Researcher: The target is a carrier domain-containing protein from Paenibacillus, possibly just one domain of it. The site spans helices and loops, mixing hydrophobic and acidic side chains. The binder is a nanobody.

Target sequence: MYDKIVDILCAIKEDQPELRQSLSPATDLNNDIGLDSLQMIQFMLKVEDQLNVAIDYDQFDYEHLESIETFISFLKSCQSQAQPLYEDVKQ

Starting nanobody: QLQLVESGGGLVQAGGSMRLSCAASGSFPSIYDGWHRQAPGKQRELVAAILGRVLFYDDSVKGRFTISRDNTKNTVYLQMNSLKVEDTAVYYCARNVRENHRARTYWGQGTQVTVSS

Modeller: All structures and effects on binding here are computed from predicted complexes, not measured. Numbering is sequential along each chain, without an antibody scheme.

Researcher: What does L51Y+L55T in CDR2 do?

Modeller: The calculation disfavors it, so the start remains the current lead. Binder L51 rests against target M44, Y57 and F60, and the L55 backbone hydrogen-bonds to target Y62. The variant has no reliable pose. Tyrosine may crowd that hydrophobic patch, but either replacement could be responsible.

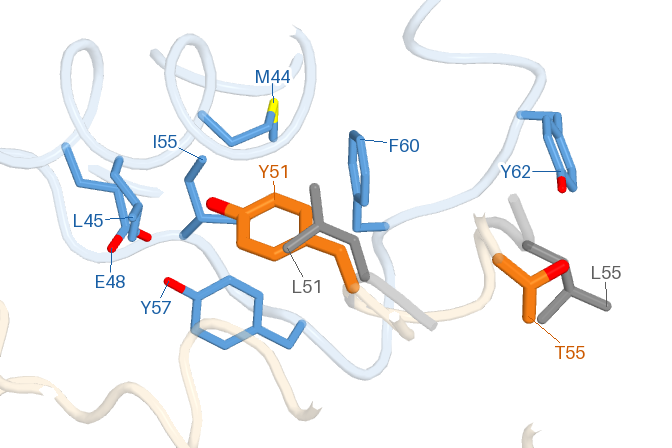
L51Y+L55T near target M44, Y57, F60 and Y62, with old side chains gray, new ones orange and target residues blue. Each close-up shows one of several predicted models, with close polar atoms joined by dashes; a bond that most other predictions lack is treated as absent in the text.

Researcher: And I31W+F56T, in CDR1 and CDR2?

Modeller: This pair is disfavored too. Binder I31 meets target Y57, and F56 covers target S37 and M40, but the variant cannot be placed confidently. Added bulk at 31 or lost hydrophobic surface at 56 might explain it.

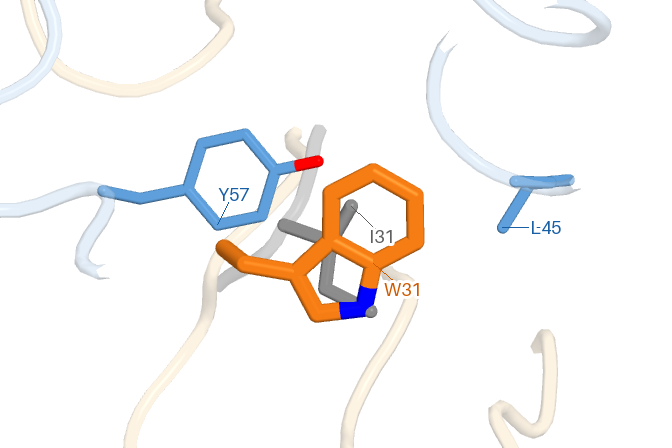
I31W beside target L45 and Y57.

Researcher: How does L51M+L55P fare?

Modeller: It comes out about level and is not kept. M51 retains leucine's partners and adds target I41. P55 touches target Y62 but loses the hydrogen bond, consistent with proline lacking an amide hydrogen. Binder Y57 gains a backbone hydrogen bond to target S37, while binder R53 and V54 lose packing against target F60 and L65, respectively. Gains and losses may cancel.

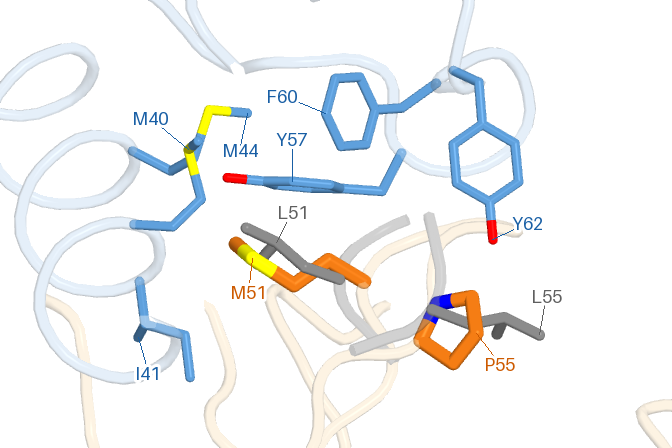
L51M+L55P among target I41, M44, Y57, F60 and Y62.

Researcher: What about G52A in CDR2?

Modeller: It is strongly disfavored. Glycine only grazes target Y57 and F60, yet adding a methyl group leaves no dependable pose. The loop may need glycine's small size or unusual backbone angles.

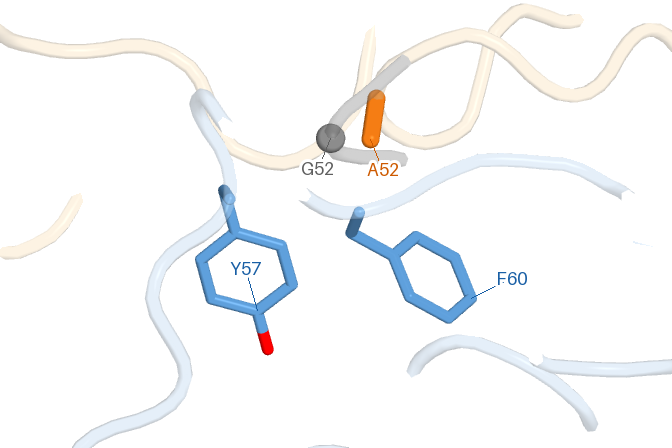
G52A beside target Y57 and F60.

Researcher: And V54W, in the same loop?

Modeller: The calculation disfavors it. Valine nestles among target F60, D61, Y62 and L65, whereas the tryptophan variant's placement is uncertain. Its double ring is probably too large.

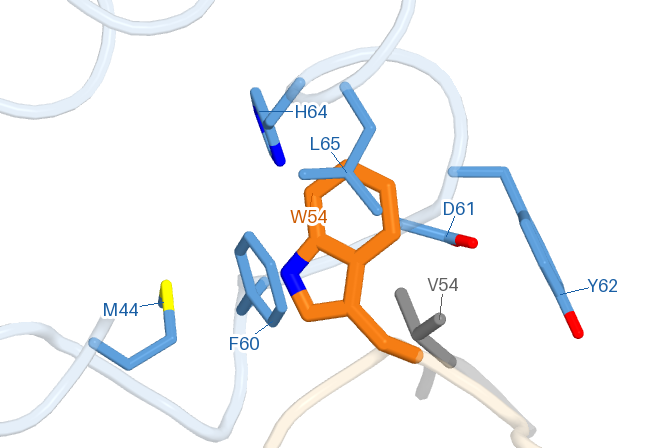
V54W laid onto the earlier design's pose, near target F60, D61, Y62 and L65.

Researcher: What happens with L51M+A103P, spanning CDR2 and CDR3?

Modeller: It is strongly favored and becomes the current lead. M51 again adds target I41, binder Y57 gains its backbone bond to target S37, and R53 loses packing against target F60. P103 brushes target L45, where alanine had no steady contact. Flexible methionine may fit the hydrophobic patch better, and proline may stiffen CDR3, but neither replacement is tested alone.

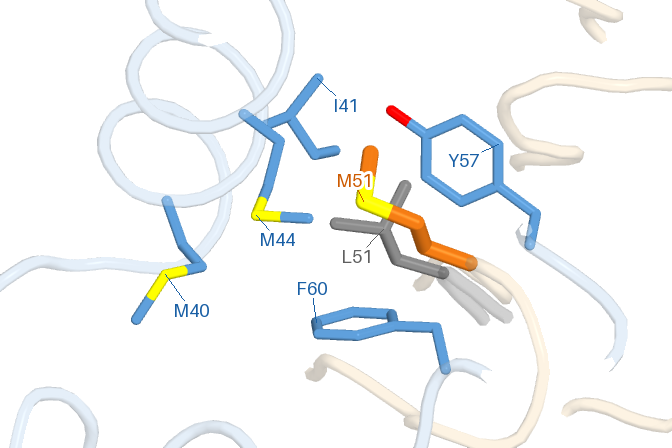
L51M among target M40, I41, M44, Y57 and F60.

Researcher: How about S30T in CDR1?

Modeller: The calculation favors it, and it joins the current lead. Serine and threonine both just skim target Y57, so the contacts do not explain the gain.

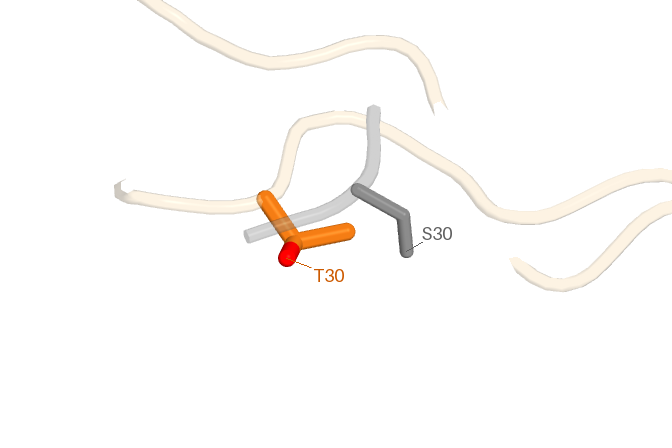
S30T, with no target residue close enough to draw.

Researcher: What does V54I do?

Modeller: It is disfavored. In this comparison valine touches target F60, D61 and Y62, and isoleucine also reaches L65. The added contact does not help, perhaps because even one more carbon strains the fit.

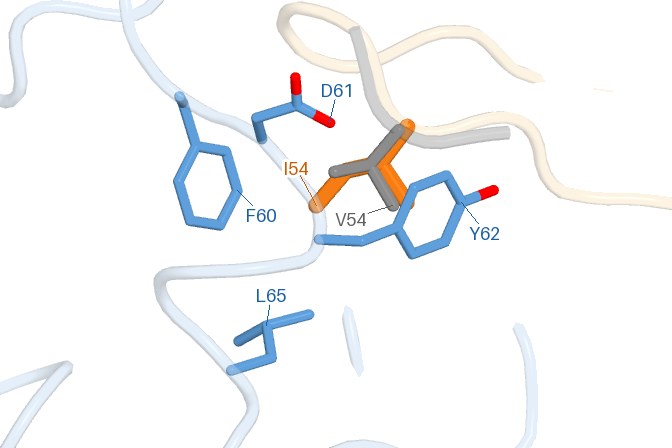
V54I among target F60, D61, Y62 and L65.

Researcher: And G52M?

Modeller: The calculation strongly disfavors it. Glycine's faint contact with target Y57 and F60 gives way to an unreliable pose. As with alanine, the loop seems unable to accommodate a side chain here.

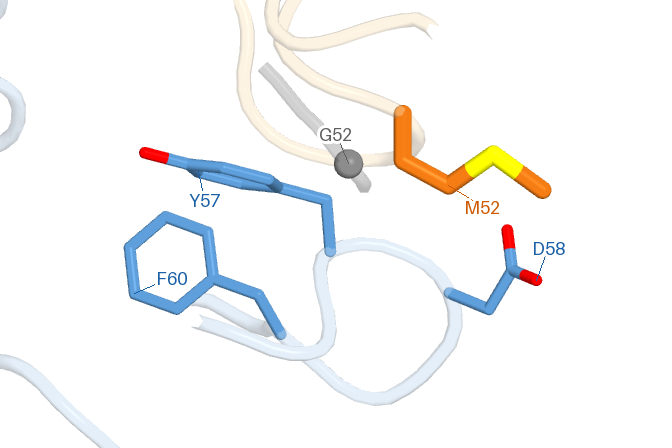
G52M near target Y57, D58 and F60.

Researcher: What of L55H+N96V, in CDR2 and CDR3?

Modeller: The result is essentially unchanged, so the current lead stays. H55 keeps the hydrogen bond to target Y62, plausibly because it comes from the backbone. V96 gives up only asparagine's marginal contact with target L45.

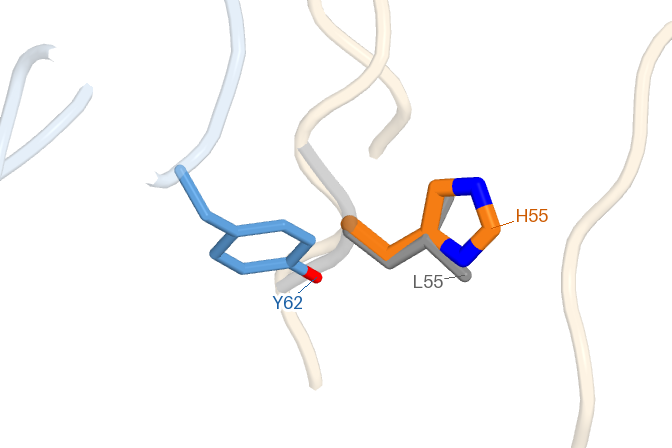
L55H beside target Y62.

Researcher: How does H101G in CDR3 compare?

Modeller: It is neither favored nor disfavored, and is not carried forward. Histidine lies against target L85 and glycine has no steady partner, suggesting that this contact contributes little.

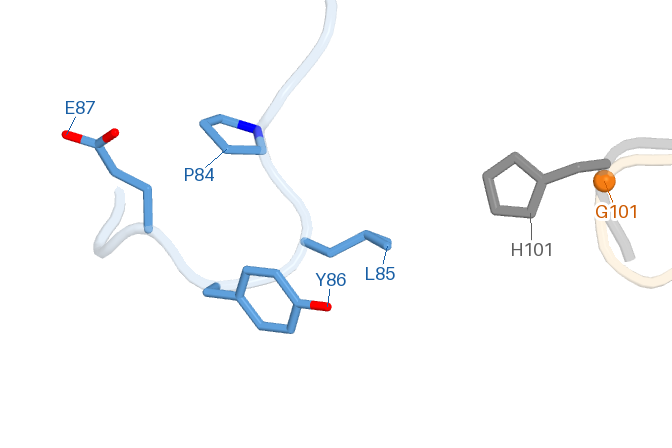
H101G near target P84, L85, Y86 and E87.

Researcher: And F56L in CDR2?

Modeller: This replacement is favored and enters the current lead. Leucine keeps phenylalanine's contacts with target S37 and M40 and adds I41. A branched aliphatic side chain may follow this helical surface better than a flat ring.

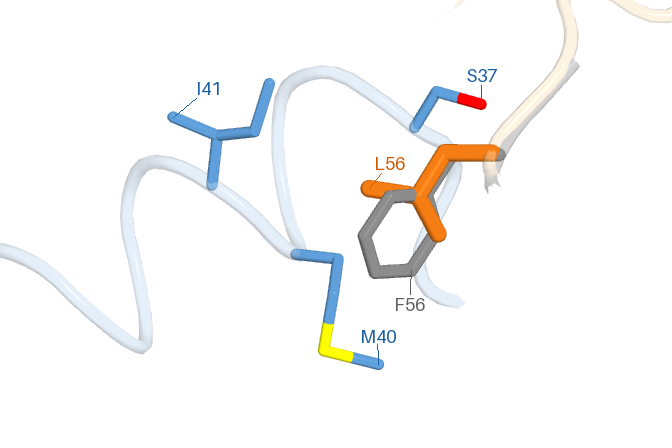
F56L beside target S37, M40 and I41.

Researcher: What does the trial of I31F show?

Modeller: It is strongly disfavored. Both side chains touch target L45 and Y57, but phenylalanine also meets target E48. Binder R98 gains contact with target L85 while losing its packing against target A54 and its hydrogen bond to the target I55 backbone. The ring may push that arginine out of place.

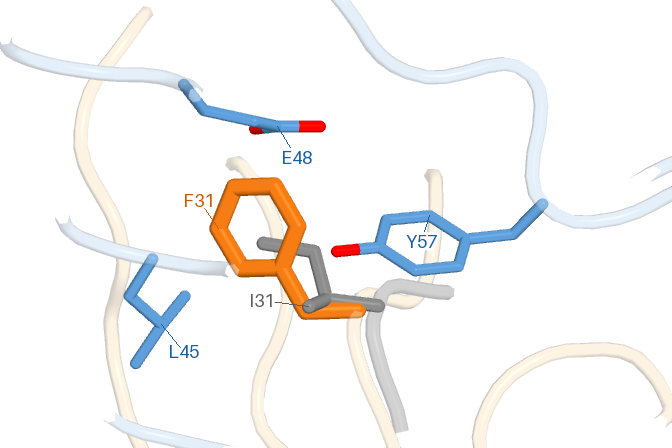
I31F near target L45, E48 and Y57.

Researcher: How about G52D+L56I?

Modeller: The calculation strongly disfavors the pair. Binder G52 sits near target Y57 and F60, and L56 against target S37, M40 and I41, but the variant has no trustworthy pose. The other results at 52 make aspartate the likelier cause, though isoleucine's effect is not separated.

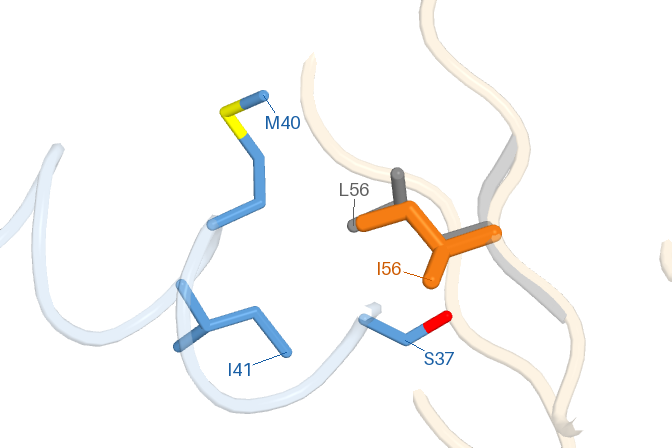
L56I laid onto the earlier design's pose, beside target S37, M40 and I41.

Researcher: And G52Y?

Modeller: It is strongly disfavored as well. Tyrosine settles against target Y57, which glycine only grazed, but binder R53 loses its backbone bond to target F60, and V54 loses target L65. Accommodating the ring appears to disturb the neighboring CDR2 contacts.

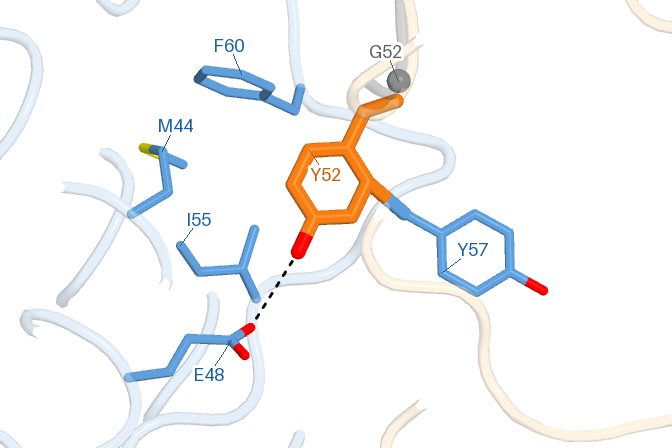
G52Y among target M44, E48, I55, Y57 and F60.

Researcher: What does T30V do?

Modeller: The calculation has no clear preference, so threonine stays. Both similarly shaped residues scarcely reach target Y57, and the hydroxyl seems dispensable.

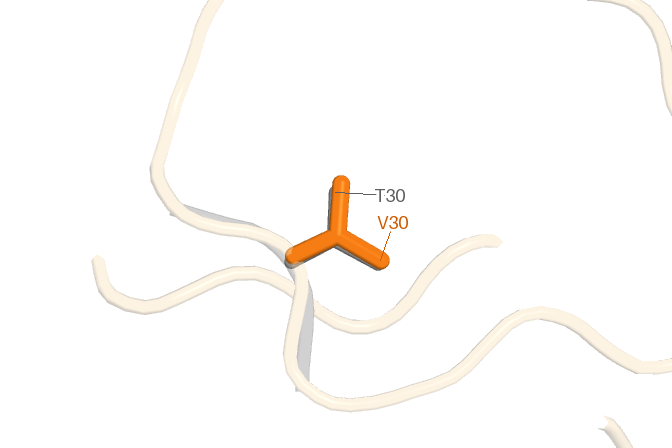
T30V, with no target residue close enough to draw.

Researcher: And V54F+R98L, in CDR2 and CDR3?

Modeller: This pair is strongly disfavored, with no reliable pose. Binder V54 fits among target F60, D61, Y62 and L65. R98 forms a salt bridge with target E48, touches target A54 and hydrogen-bonds to the target I55 backbone. Leucine's side chain cannot make those polar interactions, and phenylalanine may be too bulky, so both could contribute.

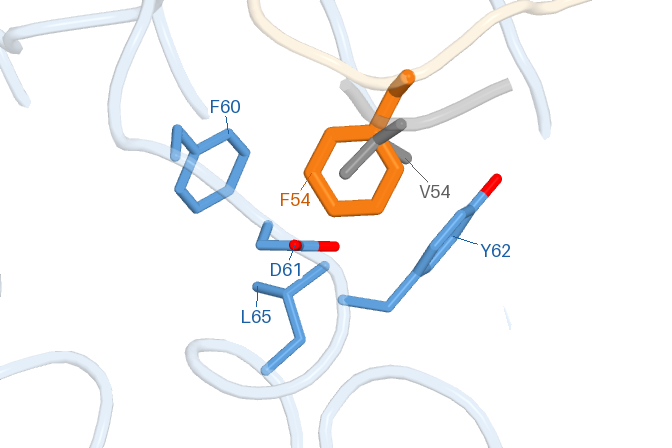
V54F among target F60, D61, Y62 and L65.

Researcher: Which design is best overall?

Modeller: The one carrying S30T+L51M+F56L+A103P, which the calculation strongly favors over the start. Its interface is predicted with confidence.

Final nanobody: QLQLVESGGGLVQAGGSMRLSCAASGSFPTIYDGWHRQAPGKQRELVAAIMGRVLLYDDSVKGRFTISRDNTKNTVYLQMNSLKVEDTAVYYCARNVRENHRPRTYWGQGTQVTVSS

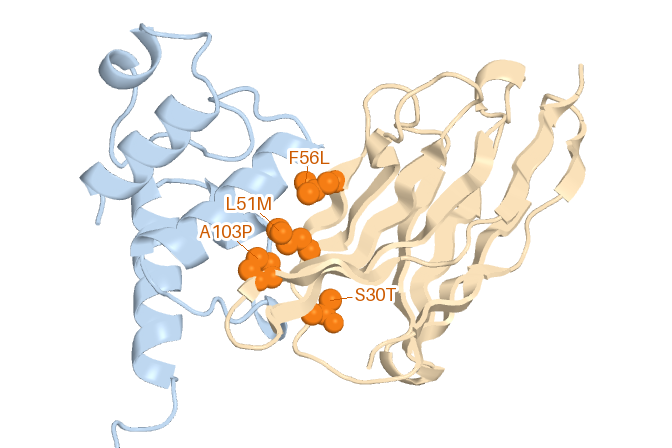
The whole final complex, with the target pale blue, the binder pale orange and side chains that differ from the start as orange spheres.

Researcher: What does this target want from a binder?

Modeller: The predictions favor a close-fitting CDR2 with moderately sized hydrophobic side chains: M51 against target I41, M44, Y57 and F60, V54 against target F60, D61, Y62 and L65, and L56 against target S37, M40 and I41. The backbones of binder R53, L55 and Y57 hydrogen-bond to target F60, Y62 and S37, respectively. Positively charged binder R53 and R98 pair with target D61 and E48.

Around that core, binder I31 and P103 cover target L45, Y32 meets target I41, and framework L46 meets target S37 and L38. A small branched residue suits binder position 30, while the side chains at 55, 96 and 101 appear more tolerant. The predictions argue against replacing G52, enlarging V54 or putting an aromatic ring at 31, even when the larger side chain adds a contact.